# An antibody Fv against UPF0235 protein E6G03_13695

The starting design was an antibody Fv set against the strands and nearby loops of UPF0235 protein E6G03_13695, from Actinomycetota. All structures and binding effects here were computed, and experiments might show something different.

Target sequence: MDAVSTRLRLRVSPGANRGGVVGRYGQAWKVRVAAPPEGGRANDAVVRLLAETLAVPRDAVRIVSGQGARDKIVELTGIDETQTERRLSSAVRKEQVS

Starting design: VH: QVQLQESGPGLVKPSETLSLTCTVSGFSVSSYYWHWVRQAPGKGLEWLGVIKSNGRTSYNTPFTSRLTISVDTSKNQFSLKLSSVTAADTAVYYCARDDDDYLDHWGQGTLVTVSS VL: EIVLTQSPDFQSVTPKEKVTITCRASQSVLDFLHWYQQKPDQSPKLLIKHASTLHSGIPSRFSGSGSGTDFTLTINSLEAEDAATYYCQQHLTAQITFGQGTKLEIK

Predicted complex (target, then binder):
Amino acid sequence: MDAVSTRLRLRVSPGANRGGVVGRYGQAWKVRVAAPPEGGRANDAVVRLLAETLAVPRDAVRIVSGQGARDKIVELTGIDETQTERRLSSAVRKEQVS
Amino acid sequence: QVQLQESGPGLVKPSETLSLTCTVSGFSVSSYYWHWVRQAPGKGLEWLGVIKSNGRTSYNTPFTSRLTISVDTSKNQFSLKLSSVTAADTAVYYCARDDDDYLDHWGQGTLVTVSS
Amino acid sequence: EIVLTQSPDFQSVTPKEKVTITCRASQSVLDFLHWYQQKPDQSPKLLIKHASTLHSGIPSRFSGSGSGTDFTLTINSLEAEDAATYYCQQHLTAQITFGQGTKLEIK
């Protein structure tokens, strides 16, 4: 249970539908959240989506930059870059099946 | 209301740098993403690139070596520089605002002619 | 690169008819597809966002449908001022692309 840290760049699309991982967006990952872009609800939705997708506790997901912006940087504790990429890619495929 | 206005020289010599500025009123340039799109006479729309609220850019692949997009928050402006132009760069140039992955406000466009 | 292919390139249309324009993406763009109208000598104007959501102020005779790779813009009961060129645009990835355009003219 060693603490490893991975930084993840996000492009957040606040949409009307369910949240989900959309796919790669340049050197970032595009995610959709069902929340308006202001008022902190988008940030909470991002944390929830990533925790669920990456199978980590919510307190392992911290937004370290871009709290009020669509470009965010998130720090992930307890998951390395390789596993992060695998789980995000898998989430894209599940989104496309639905 | 939101207004976007392109400005810059309408005539540029081949091999020189095309330089345009978009002046934004009604919103802060820091709050949205800003795009450049062009349209050659009689042709379709061609996306050039975007500058994000954090200053990072993304360019259409064929333009990565010639294109620079920048922002000046003190003047509420963003700008385009396209180097080494040829007649193929003759077009109407538009600036546009990105709201949730769509371009909801467009400038009126400015024609730039590259003389042969 | 995600290529968007519109059909038809050009169409002569009669007022009050239903007009359908299609956009096919070379790979799935989910619902990150938007439609624009460009009248002669004017800037493009956003019509439909996220495949099917009508933009504020756009007449209800315009509608959009589709997801994934196949999208349709429909004009129910065409009006003379709808003579324009229509573009689809995808923004799934950071490499934005437009379709080649569909020009509508009134008979």

HC and LC mark the binder's heavy and light chains, each numbered sequentially, not by an antibody scheme. At the start, HC D98, HC D101 and LC D31 formed salt bridges across a basic surface made of target R11, K30, R32 and R70. HC Y33 and N54 lay against target D71, and HC R56 was near target R9. LC F32 covered target V22, K30 and R32, while LC H91 and A94 met target Y25.

Each trial was built on the best design so far, called the reference, and compared with it.

## The LC loops and HC position 33

Trial 1 made LC L30F/D31P/L92I. D31 had formed a salt bridge with target R32, while L30 had grazed target V22 and Q96, and L92 target V22, Y25 and K30. With these replacements, the binder was predicted to grip far more loosely than the reference. No reliable pose emerged. Proline removed a charge and may have distorted the loop, but its share was not isolated.

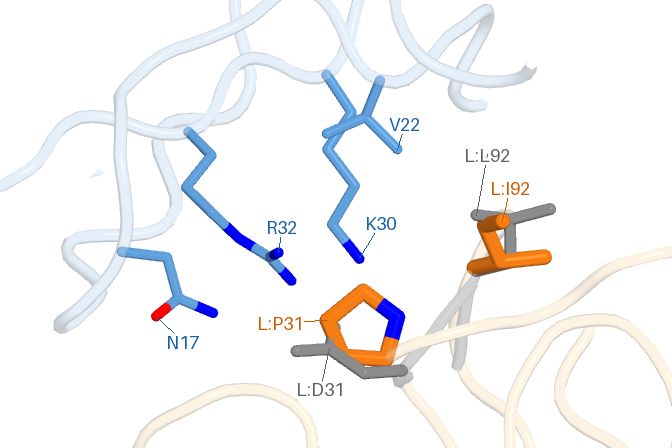
LC L92I and D31P laid onto the reference pose near target N17, V22, K30 and R32, with old side chains gray, new ones orange and target residues blue. Here and below, any dashes link polar atoms that lie close in one sampled model; the description keeps to bonds found in a majority of the models.

Trial 2 combined HC Y33G/N54D with LC F32H. Y33 had rested on target R11, R70 and D71, hydrogen bonding to the last; N54 had touched target D71, and F32 target V22, K30 and R32. Modelled recognition was far poorer, and the binder's placement was uncertain. Lost aromatic packing and a new acid beside target D71 were both plausible causes.

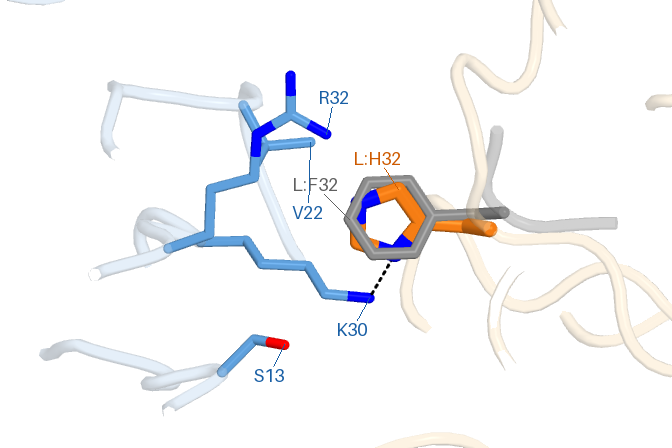
LC F32H with target S13, V22, K30 and R32.

Trial 3 made LC L92D alone, at the leucine that had brushed target V22, Y25 and K30. Predicted affinity was much lower than the reference's, with no dependable pose. Such light contacts did not explain the loss, though a carboxylate may have been costly to shield from water there.

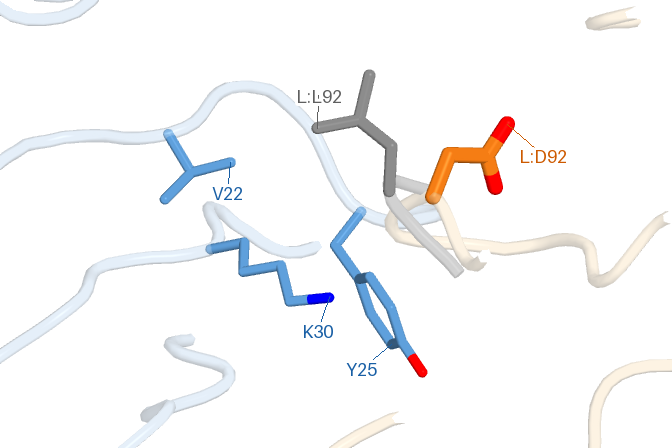
LC L92D laid onto the reference pose beside target V22, Y25 and K30.

Trial 4 joined HC Y33M to LC L30G/T93I. Y33 had hydrogen bonded to target D71; L30 had skimmed target V22 and Q96, and T93 target R24 and Y25. Following these replacements, the binder was expected to bind much less tightly. Its contacts could not be assigned. Methionine's lack of a hydroxyl, or a loop loosened by glycine, may have contributed.

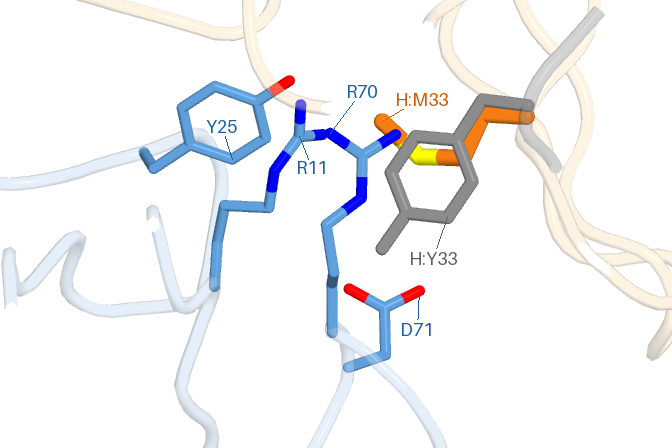
HC Y33M laid onto the reference pose among target R11, Y25, R70 and D71.

Trial 5 made HC Y33D/D98E/D101Y. Y33 had bonded to target D71, D98 had paired with target R11 and R70, and D101 with target R11 and K30. The set rendered the modelled binder far less sticky, without a settled pose. It removed an acid from a basic patch and added one near target D71, either of which could have hurt.

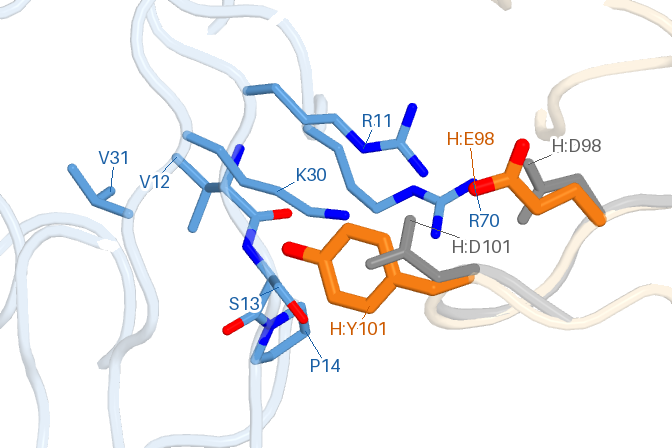
HC D101Y and D98E laid onto the reference pose with target R11, V12, S13, P14, K30, V31 and R70.

Trial 6 made only HC Y33F, at the tyrosine lying against target R11, R70 and D71. Once it was made, the predicted grip was far looser, and no pose was trustworthy. Phenylalanine keeps the ring and lacks only the hydroxyl, which suggested that the hydrogen bond to target D71 mattered.

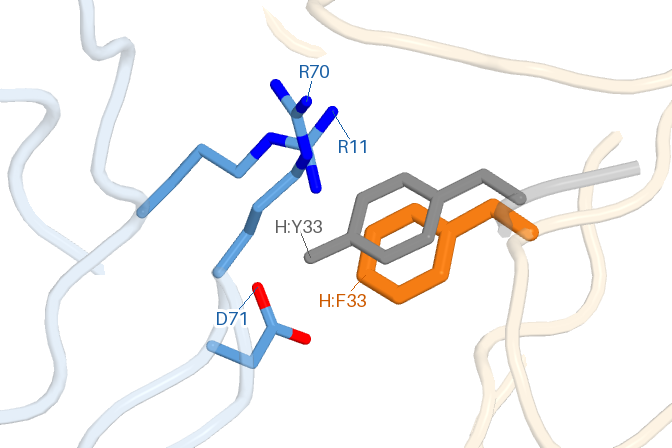
HC Y33F with target R11, R70 and D71.

## Around target Y25 and R32

Trial 7 combined HC D98E with LC F32Y/A94V. D98 had bridged target R11 and R70, F32 had covered target V22, K30 and R32, and A94 had touched target Y25. Predicted recognition about equalled that of the reference, which stayed in place. E98 kept only the R11 bridge, Y32 retained the packing and added hydrogen bonds to target S13 and R32, and V94 still met Y25. Gains and losses may have cancelled.

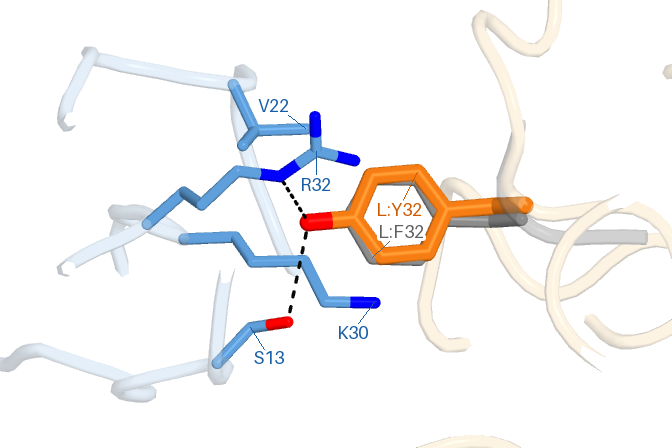
LC F32Y with target S13, V22, K30 and R32.

Trial 8 paired HC S53V with LC D31Y/A94V. S53 had no lasting target contact, D31 had paired with target R32, and A94 had rested on target Y25. Computed affinity was much lower, and the pose was unresolved. Since A94V had appeared in a tolerated combination, suspicion fell on the lost salt bridge or on S53V.

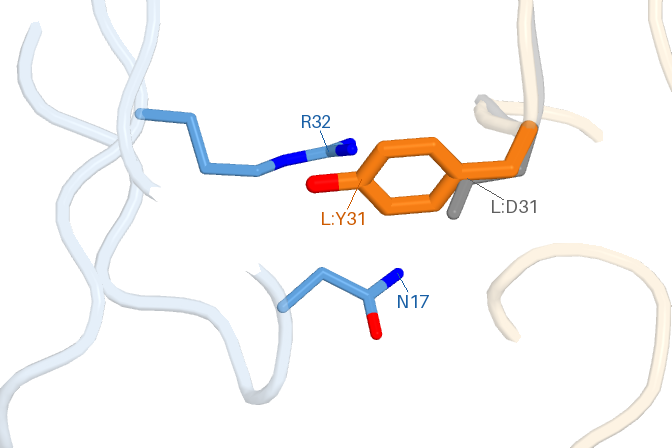
LC D31Y laid onto the reference pose near target N17 and R32.

## CDR-H2 and the neighbouring loops

Trial 9 made HC R56F, replacing an arginine that had sat close to the like charge of target R9. The binder was predicted to bind much more tightly and became the reference. F56 lay against target Y25 and G26. Target R70 gained a salt bridge from HC D100, while losing its bridge to HC D98 and its packing with HC Y33. Relief of repulsion and the new ring's contacts probably both helped.

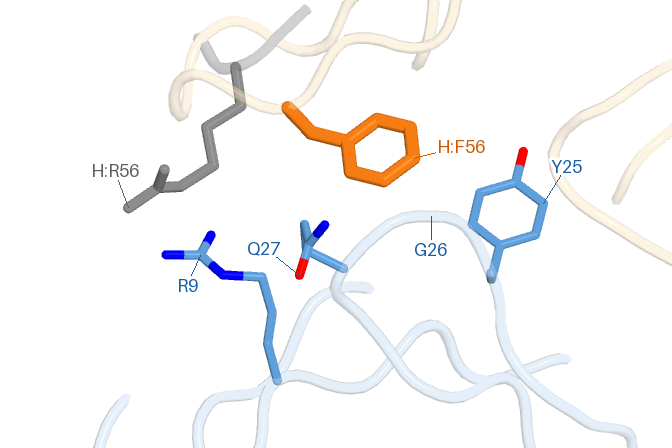
HC R56F with target R9, Y25, G26 and Q27.

Trial 10 combined HC F56Y/D99S with LC D31E. F56 had contacted target Y25 and G26, while D99 and D31 had formed salt bridges with target R70 and R32, respectively. These replacements left the binder far less sticky in the prediction, with no clear pose. Serine could not keep a salt bridge, but the added ring hydroxyl or the longer acid might also have fitted badly.

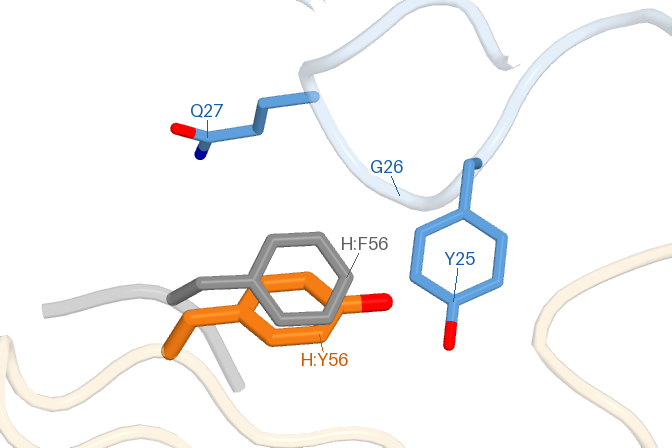
HC F56Y with target Y25, G26 and Q27.

Trial 11 made HC D98K/D101L with LC F32G. Both aspartates had paired with target R11, D101 also with target K30, and F32 had lain over target V22, K30 and R32. The modelled grip was far looser than the reference's, and the binder could not be placed reliably. Reversing one charge, deleting another and removing a ring likely undermined the core of the interface.

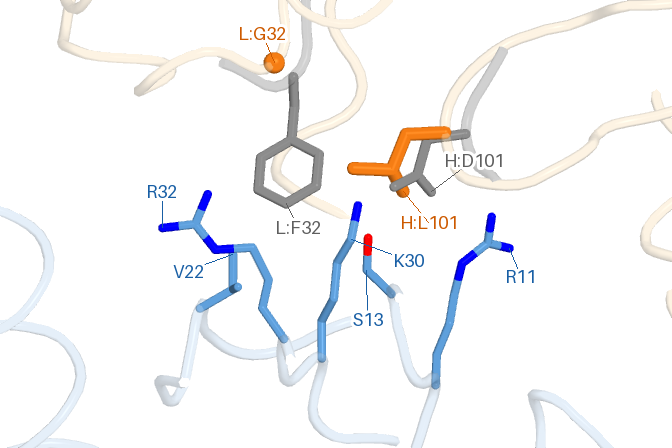
HC D101L and LC F32G laid onto the reference pose with target R11, S13, V22, K30 and R32.

Trial 12 made HC Y33S/S58D with LC L92V. Y33 had packed against target R11 and D71 and hydrogen bonded to D71; S58 had no steady partner, and L92 had grazed target V22, Y25 and K30. Predicted recognition improved, and all three replacements joined HC R56F in the reference. S33 hydrogen bonded to both R11 and D71, D58 brushed target G26, and V92 stayed peripheral. HC F56 shifted from target Y25 and G26 to R9, and HC K52 lost a salt bridge to target D71. Serine's hydroxyl fitted the inference from Y33F, although no single replacement could be credited.

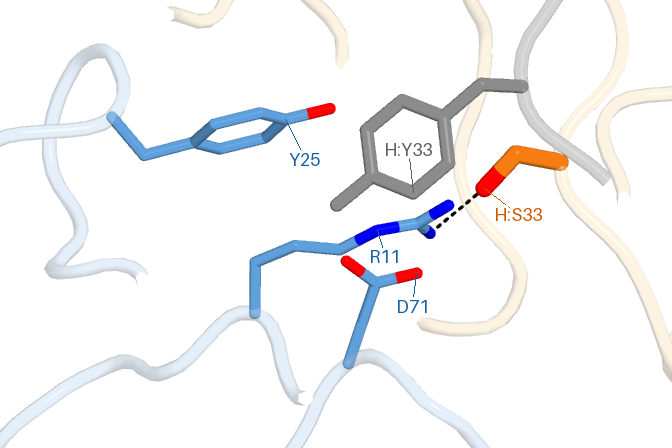
HC Y33S with target R11, Y25 and D71.

## CDR-L3 beside target Y25

Trial 13 combined HC D98E with LC T93S/A94L. D98 had paired with target R11, T93 had skimmed target R24 and Y25, and A94 had rested on Y25. Predicted affinity was lower than the reference's. E98 and S93 kept those contacts and L94 also reached target G26, but HC S33 lost its bond to target D71, a possible cause.

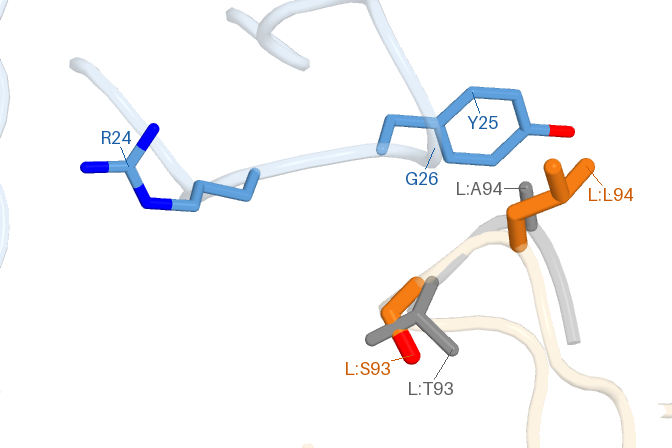
LC A94L and T93S with target R24, Y25 and G26.

Trial 14 isolated LC A94L, at the alanine against target Y25. Following this replacement, the binder was expected to bind less tightly. L94 touched target Y25 and G26, and hydrogen bonds appeared between HC S53 and target D71 and, through backbone, between LC V92 and target K30. These added contacts did not explain the decline; leucine may simply have been too bulky.

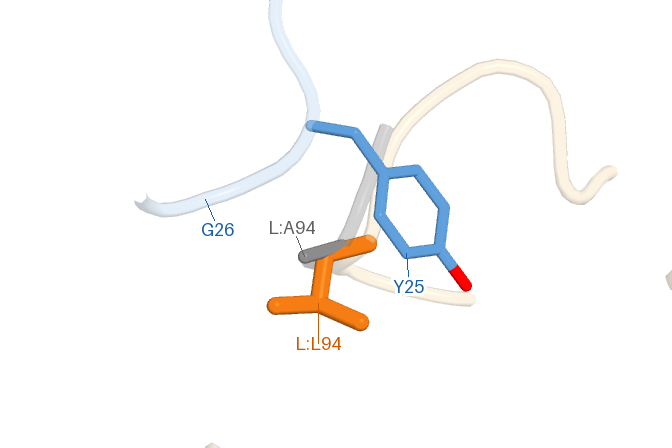
LC A94L with target Y25 and G26.

## The target's arginines

Trial 15 made HC F56Q, where the ring had leaned on target R9. This rendered the modelled binder less sticky. Q56 still lay against R9, suggesting that an aromatic face suited the arginine better than a flexible amide did, perhaps through cation–π attraction.

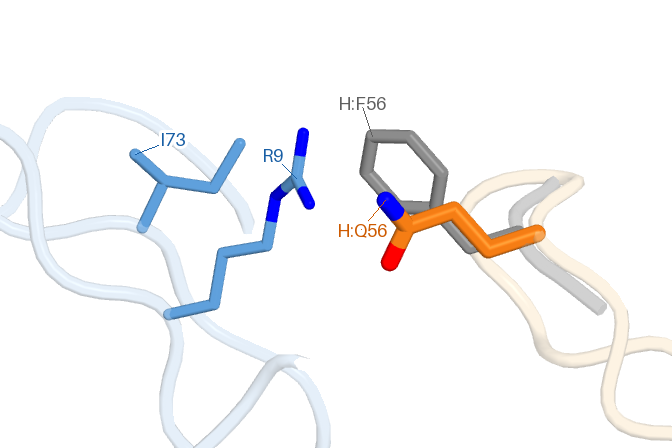
HC F56Q with target R9 and I73.

Trial 16 joined HC S53R/D100G to LC F32M. S53 had brushed target A69 and D71, D100 had packed and paired with target R70, and F32 had covered target S13, V22, K30 and R32. Once these were made, the predicted grip was far looser. R53 met A69 and hydrogen bonded to the backbone of target G68, but G100 scarcely reached R70, M32 lost S13, and HC S33 lost its bond to D71. Together, the losses probably outweighed the gains.

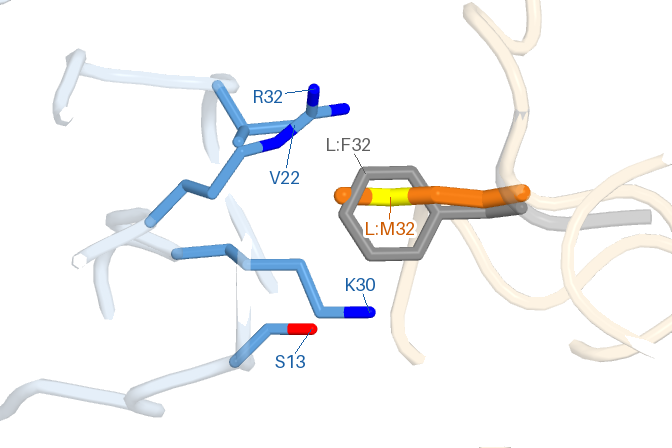
LC F32M with target S13, V22, K30 and R32.

Trial 17 made LC F32E, at the ring spanning target S13, V22, K30 and R32. Computed recognition was far poorer, with no credible pose. Despite the nearby positive charges, this site seemed to need a broad ring against the valine and the long lysine and arginine side chains.

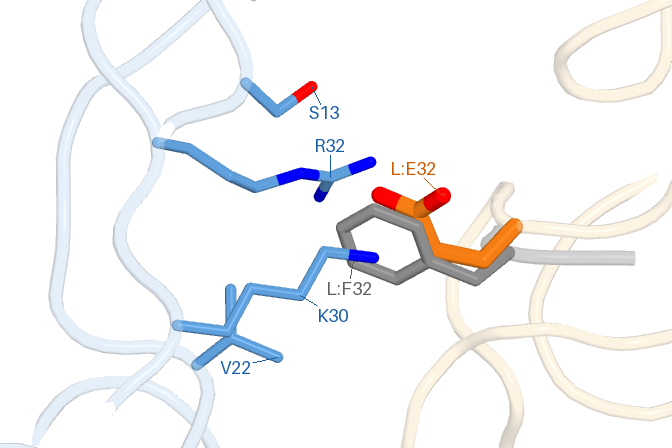
LC F32E with target S13, V22, K30 and R32.

Trial 18 made HC D98Q, at an aspartate that had formed a salt bridge with target R11. Predicted affinity was lower. Q98 only grazed target R11 and Y25, and HC S33 lost its bond to target D71. A new backbone hydrogen bond between HC D100 and R11 apparently did not make up for the missing charge.

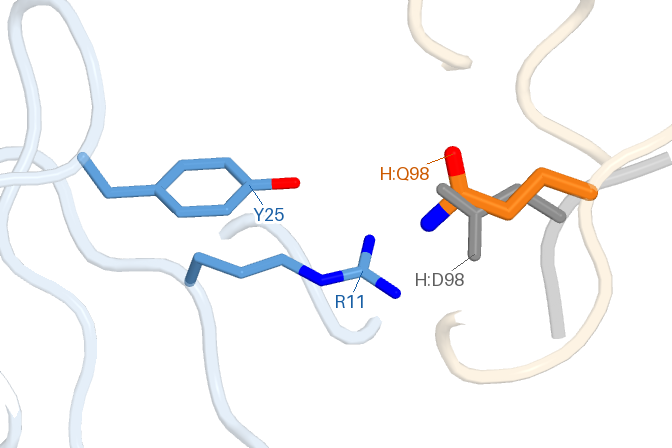
HC D98Q with target R11 and Y25.

## The whole interface

The best design came from trial 12 and carried HC Y33S/R56F/S58D with LC L92V. It was predicted to bind far better than the start, with moderate confidence in its modelled interface.

Final design: VH: QVQLQESGPGLVKPSETLSLTCTVSGFSVSSYSWHWVRQAPGKGLEWLGVIKSNGFTDYNTPFTSRLTISVDTSKNQFSLKLSSVTAADTAVYYCARDDDDYLDHWGQGTLVTVSS VL: EIVLTQSPDFQSVTPKEKVTITCRASQSVLDFLHWYQQKPDQSPKLLIKHASTLHSGIPSRFSGSGSGTDFTLTINSLEAEDAATYYCQQHVTAQITFGQGTKLEIK

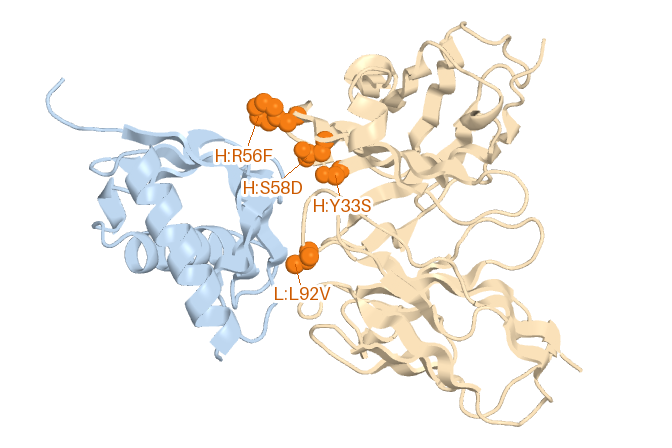
The final complex, with the target pale blue, the binder pale orange and side chains that differ from the start as orange spheres.

The predictions favored acids facing the target's basic residues: HC D98 at R11, HC D101 at R11 and K30, HC D99 and D100 at R70, and LC D31 at R32. Of these, only HC D98 was replaced on its own. They also favored a hydroxyl at HC 33 able to reach target D71, phenylalanine at HC 56 beside target R9, and an aromatic ring at LC 32, where tyrosine was tolerated in one combination. Target Y25 was held by a small residue at LC 94 and by LC H91, which was never varied.

The modelled results argued against arginine or glutamine at HC 56, phenylalanine at HC 33, a neutral amide at HC 98 and leucine at LC 94. They also argued against acids at LC 32 or LC 92: even on this basic surface, those positions appeared to want largely nonpolar side chains.